# Fitting a nanobody to a strand edge and a charged helix

An exposed strand edge offers backbone hydrogen bonds, while a helix bearing acidic, basic and greasy side chains asks for matching chemistry. This site on a cyclic-phosphate processing receiver domain-containing protein, from a marine sediment metagenome, presents both side by side. All structures and outcomes here are computed rather than measured, and real binding may differ.

Target: MLVFILEDDPVRMEKFIRELSCDEIHHVETVDAGKELLLKNKYDLLLLDHDLGGEQMVDSWKQNTGYQLAKFIPKTQNKDTPCITHTCNPAGADNILSVLPHAIKVPFPSLNIAAIGEFVEQHKQGM

Starting nanobody: QVQLVESGGGSVQAGGSLRLSCAASGQTFSNYLYGWFRQAPGKEREGVAALIAGDGRQYYADSVKGRFTVSLDNAKNTVYLQMNSLKPEDTALYYCAARFIISDDKTESIVRNYWGQGTQVTVSA

Numbering is sequential along each chain. The binder's CDR3 loop pairs with the target's backbone from D23 to E29, while CDR1 and CDR2 face the target helix at E14 and R18. Each design modifies the template, meaning the best design so far, and substitutions always refer to the binder.

1. The binder bearing A53I/N113I is predicted to outperform the starting template. In CDR3, I113 gives up asparagine's hydrogen bond to target C22, keeps the backbone bond to D23 and extends its packing to E24 and I25. Binder Y32 also gains a hydrogen bond to target E14. I53, in CDR2, makes no lasting contact, but its contribution cannot be separated out. Both substitutions enter the template.

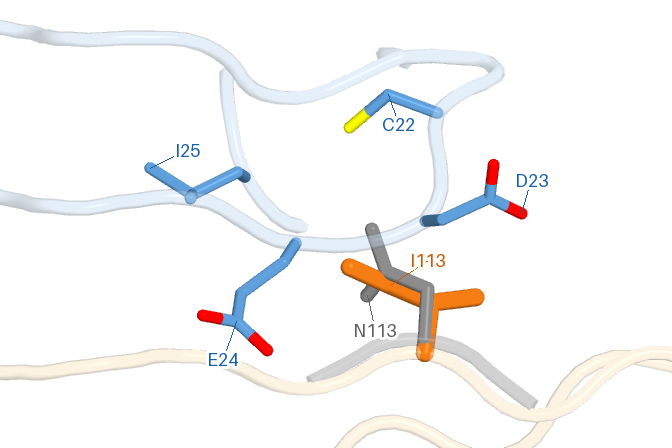
N113I, with the old side chain in gray, the new one in orange and target C22, D23, E24 and I25 in blue. These views use one predicted model apiece and draw its polar contacts as dashes; the text follows the consensus of the predictions, so the two can differ.

2. Here's what L33I/I52Q/S109F does: it lowers predicted affinity. F109 keeps its backbone bond to target H27 but trades serine's additional hydrogen bond for packing against I17 and H27. Positions 33 and 52 hold similar contacts, while binder Y32 loses its bond to target E14. The added nonpolar contact may not repay the polar losses.

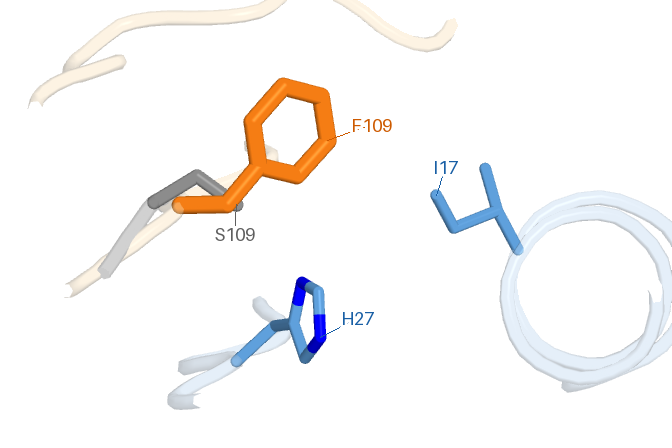
S109F beside target I17 and H27.

3. According to the prediction, Y59R/R112K makes the binder far worse at holding the target. In CDR2, R59 replaces tyrosine's hydrogen bond to target E14 with a salt bridge, but brings positive charge close to target R18. In CDR3, K112 touches target E24 without arginine's salt bridge. Both the repulsion and the lost bridge plausibly hurt.

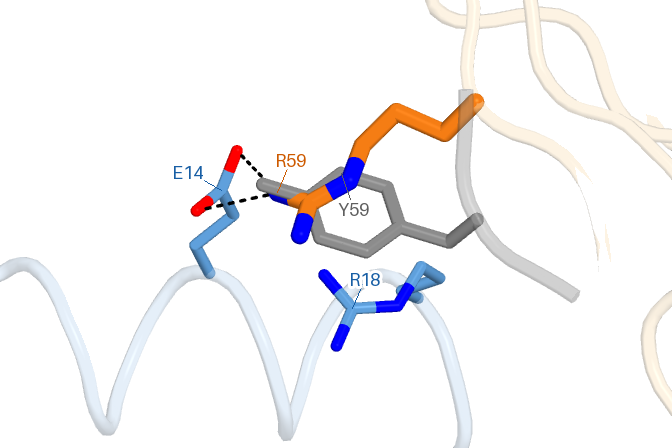
Y59R beside target E14 and R18.

4. The binder bearing Y59F/R112L is predicted to fall far short of the template. No reliable pose emerges, so the new contacts are unknown. Chemically, phenylalanine lacks the hydroxyl that bonds to target E14, and leucine lacks the charge that pairs with target E24.

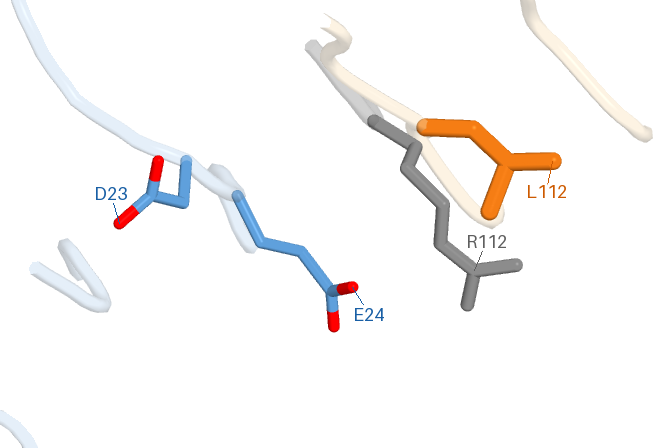
R112L, laid onto the template's pose, near target D23 and E24.

5. I52N/T107L/I113S leaves predicted affinity about unchanged. Position 52 stays marginal, and L107 loses threonine's backbone bond to target E29. S113 packs less widely than isoleucine but hydrogen bonds to the backbone of target C22, as binder R99 now does too. These gains may offset the losses, and the template stays.

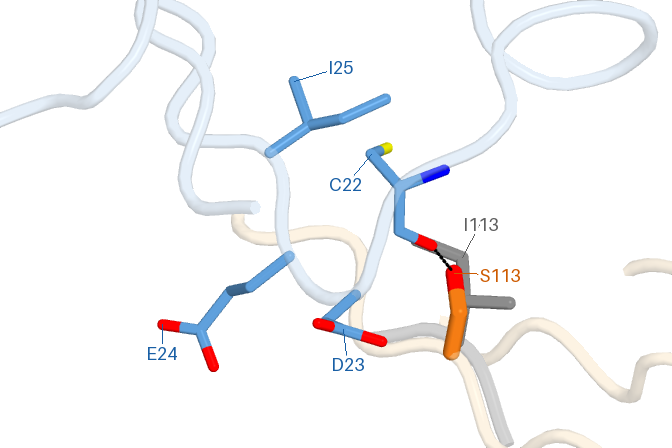
I113S along target C22, D23, E24 and I25.

6. In the prediction, L33Y/T107A makes the binder much worse at holding the target. In CDR1, Y33 retains leucine's contact with target R18, bonds to its backbone and reaches I17. A107 loses the backbone bond to target E29 and the packing on T30. Design 5 tolerates similar losses, so the bulkier residue at 33 is a suspect despite its extra contacts.

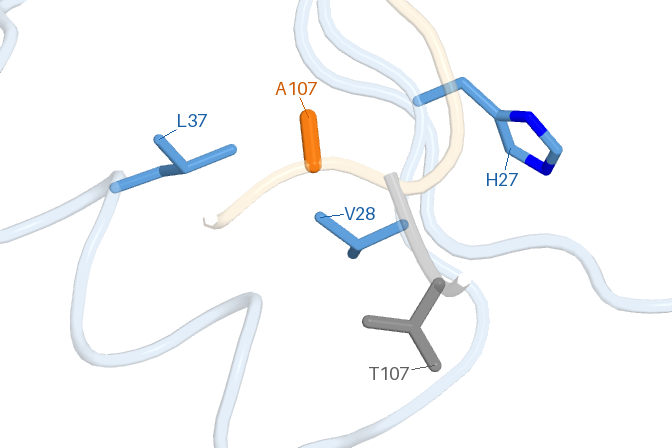
T107A near target H27, V28 and L37, with the template laid onto the new pose.

7. The binder bearing I52L/Y59R underperforms the template by a wide predicted margin. Its placement is too uncertain to read contacts. In the template, I52 only grazes target E14, whereas Y59 bonds to it and lies against R18, so a second arginine beside that target residue may again be unwelcome.

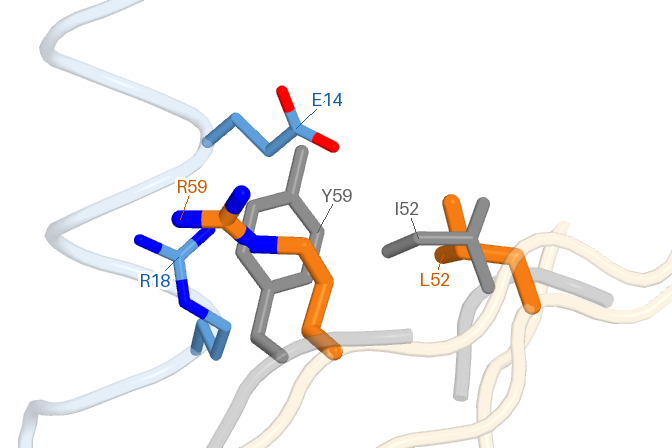
I52L/Y59R with target E14 and R18.

8. Here's what Y59Q/S109K/R112H does: it sharply lowers predicted affinity. Q59 loses tyrosine's hold on the helix, K109 no longer bonds to target H27, and H112 only brushes target E24, without the salt bridge. Binder Y32 and T107 lose their bonds too, suggesting that both halves of the interface loosen.

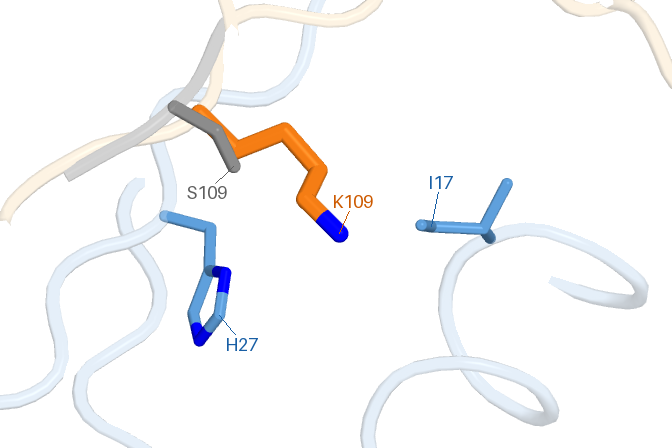
S109K beside target I17 and H27.

9. According to the prediction, L33I/Y59L/T107I makes the binder worse at holding the target. I33 and L59 still rest against target R18, but leucine cannot supply tyrosine's hydrogen bond to E14, and I107 loses the backbone bond to target E29. Covering R18 seems insufficient on its own.

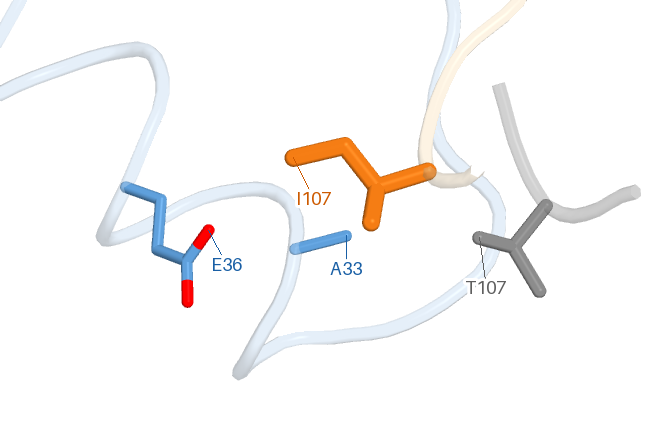
T107I near target A33 and E36, with the template laid onto the new pose.

10. The binder bearing L33F/K106N/I113V is expected to perform far below the template. F33 still meets target R18, and position 106 still skims E29. The shorter V113 keeps its backbone bond but no longer reaches target E24 or I25. Since serine is tolerated there in design 5, the contacts don't explain so large a drop, though position 33 again carries a ring.

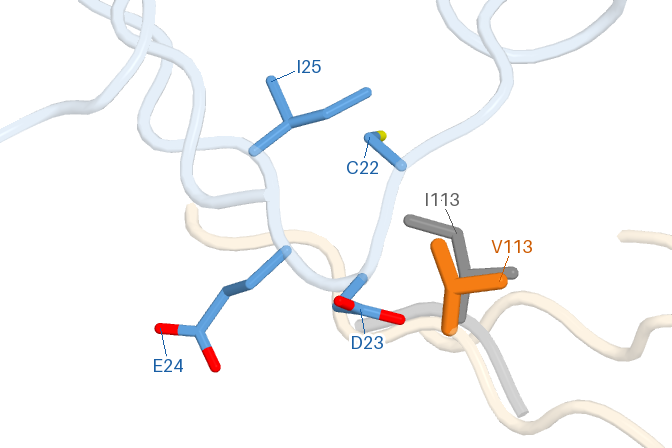
I113V along target C22, D23, E24 and I25.

11. A50E/I110L/R112L greatly lowers predicted affinity, and no dependable pose is found. In the template, A50 sits against target R18, I110 covers target E24 and H26, and R112 pairs with E24. Leucine cannot make that salt bridge, and glutamate may be too large for alanine's place, however attractive its charge.

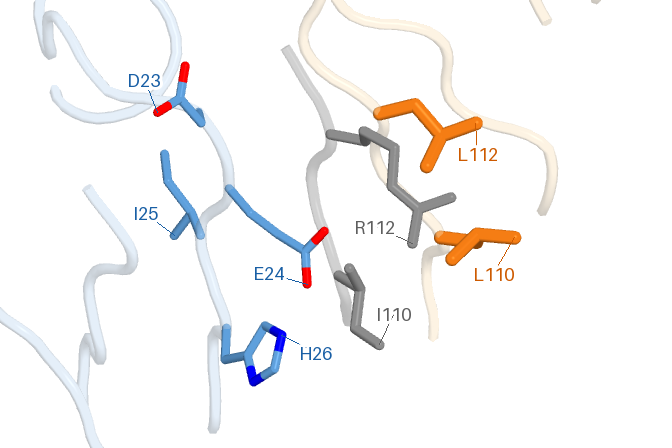
I110L/R112L, laid onto the template's pose, along target D23, E24, I25 and H26.

12. As modelled, Y59A/R112Y makes the binder worse at holding the target. A59 loses the bond to target E14 and scarcely reaches R18, while Y112 lies on target E24 without a salt bridge. Binder Y32 and L33 also lose their helix contacts, so the damage appears to spread beyond the substituted positions.

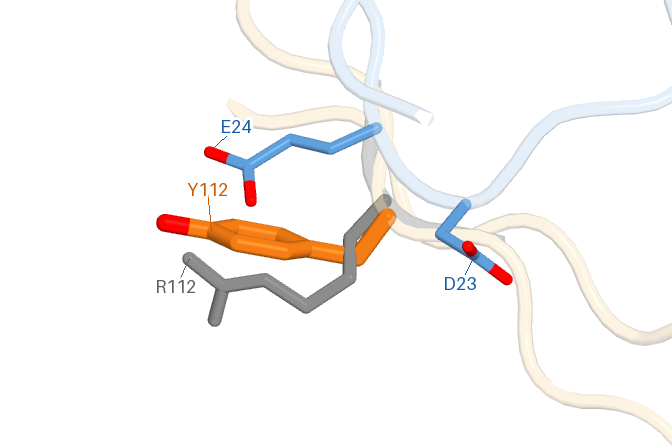
R112Y beside target D23 and E24.

13. The binder bearing R57K/T107H is predicted to perform like the template, which is retained. H107 preserves the backbone bond to target E29 and the packing on T30. In CDR2, K57 drops arginine's salt bridge to target E14. That bridge may be dispensable because binder Y32 and Y59 already bond to the same glutamate.

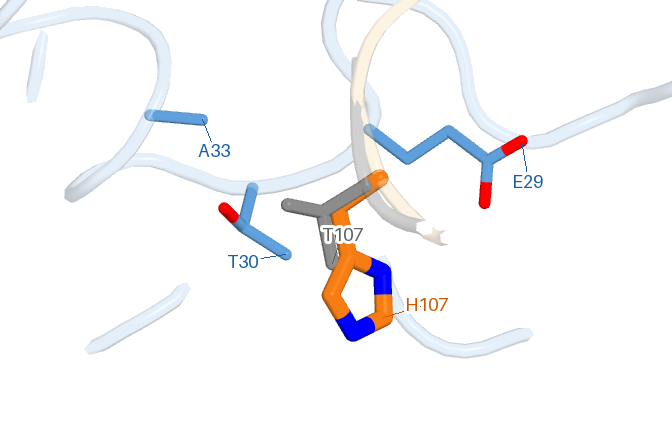
T107H beside target E29, T30 and A33.

14. Here's what Q58T/I102L/V111Y does: it raises predicted affinity. In CDR3, Y111 keeps valine's backbone bond to target I25 and packs against both I17 and I25, where valine in the template packs only on I17. A ring spanning these greasy helix and strand residues plausibly outweighs the hydrogen bonds lost at binder T107 and S109. Positions 58 and 102 make no lasting contact, though they could act indirectly. All three substitutions are carried forward.

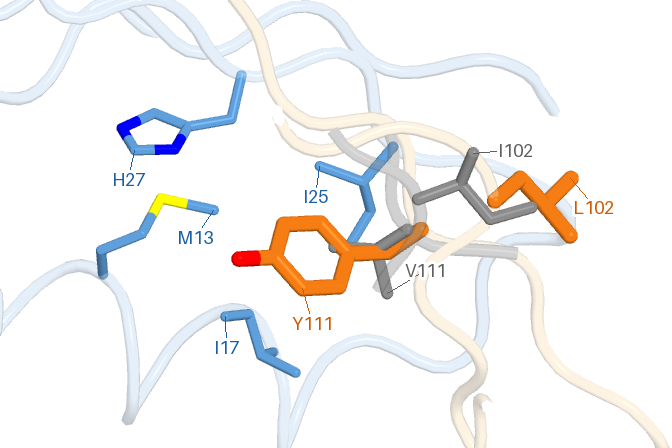
V111Y and I102L with target M13, I17, I25 and H27.

15. According to the prediction, T107G/E108R makes the binder worse at holding the target. R108 keeps glutamate's contact with target L37, adds V28 and A33, and forms a salt bridge with E36, but approaches the positive K40. Position 107 remains in glancing contact. Repulsion, or a loop made floppier by glycine, may outweigh the gains.

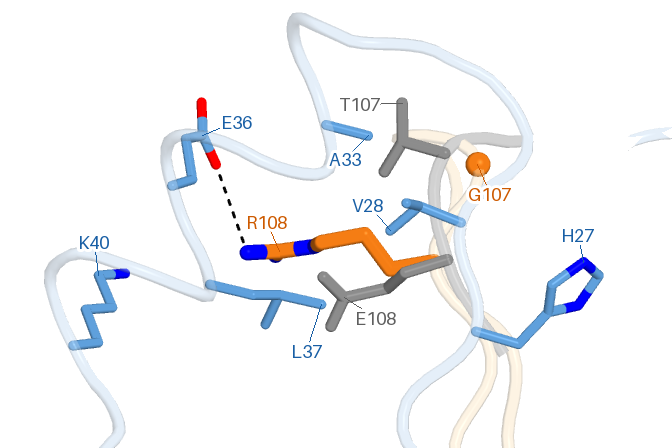
T107G/E108R near target H27, V28, A33, E36, L37 and K40.

16. The binder bearing F29S/R99V is predicted to outperform the template. In CDR3, V99 keeps contact with target I17 but gives up arginine's bonds to the backbone of I17, L20 and C22. Binder I113 gains packing on target C22 and I25, and binder W115 bonds to the C22 backbone, so a smaller residue may let its neighbours settle. Position 29, in CDR1, has no lasting contact before or after, and its share is unknown. Both substitutions join the template.

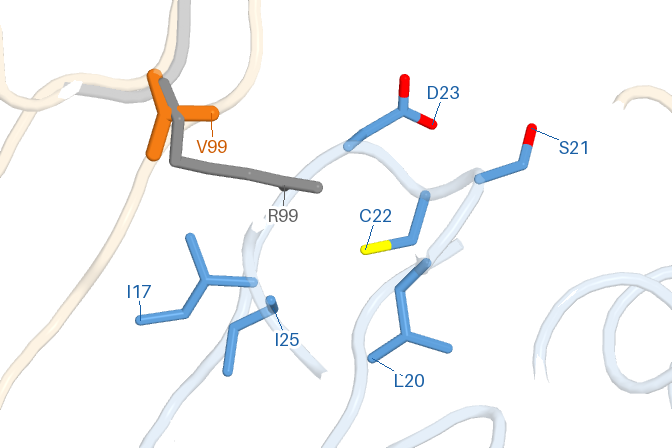
R99V among target I17, L20, S21, C22, D23 and I25.

17. Y34R/R57K keeps predicted affinity about the same, and is not adopted. Neither side chain at position 34, in CDR1, steadily touches the target. K57 again loses the salt bridge to target E14, and binder Y32 loses its bond there too, suggesting that neither interaction is essential.

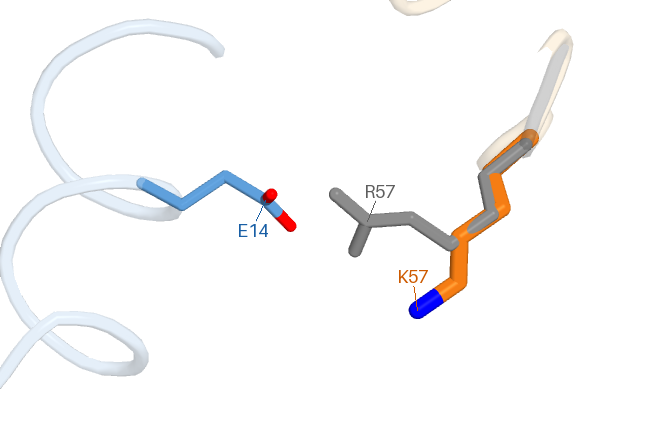
R57K beside target E14.

The best overall is design 16, which carries F29S/A53I/Q58T/R99V/I102L/V111Y/N113I. It is predicted to bind far better than the starting nanobody, with a confidently modelled interface.

Final sequence: QVQLVESGGGSVQAGGSLRLSCAASGQTSSNYLYGWFRQAPGKEREGVAALIIGDGRTYYADSVKGRFTVSLDNAKNTVYLQMNSLKPEDTALYYCAAVFILSDDKTESIYRIYWGQGTQVTVSA

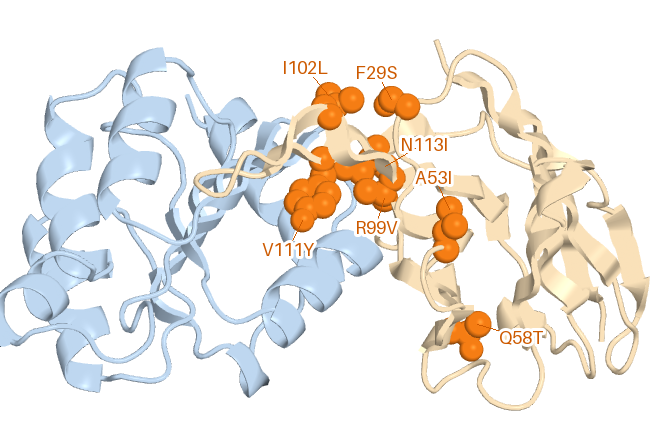
The final complex, with the target in pale blue, the binder in pale orange and side chains that differ from the start as orange spheres.

Along the strand edge, the predictions favor a CDR3 whose residues 109, 111 and 113 pair with the backbone of target H27, I25 and D23. The preferred side chains are tyrosine at 111 across target I17 and I25, a compact valine at 99, isoleucine at 113 and arginine at 112 to pair with target E24. On the helix, they favor binder Y59, whose hydroxyl suits target E14 while its ring covers R18, with leucine at 33 and alanine at 50 alongside. Binder positions 57 and 107 look more forgiving.

The predictions argue against replacing binder Y59 or R112, even conservatively, against a ring at 33, and against added positive charge near target R18 or K40. Because every design combines substitutions, each of these preferences remains an inference.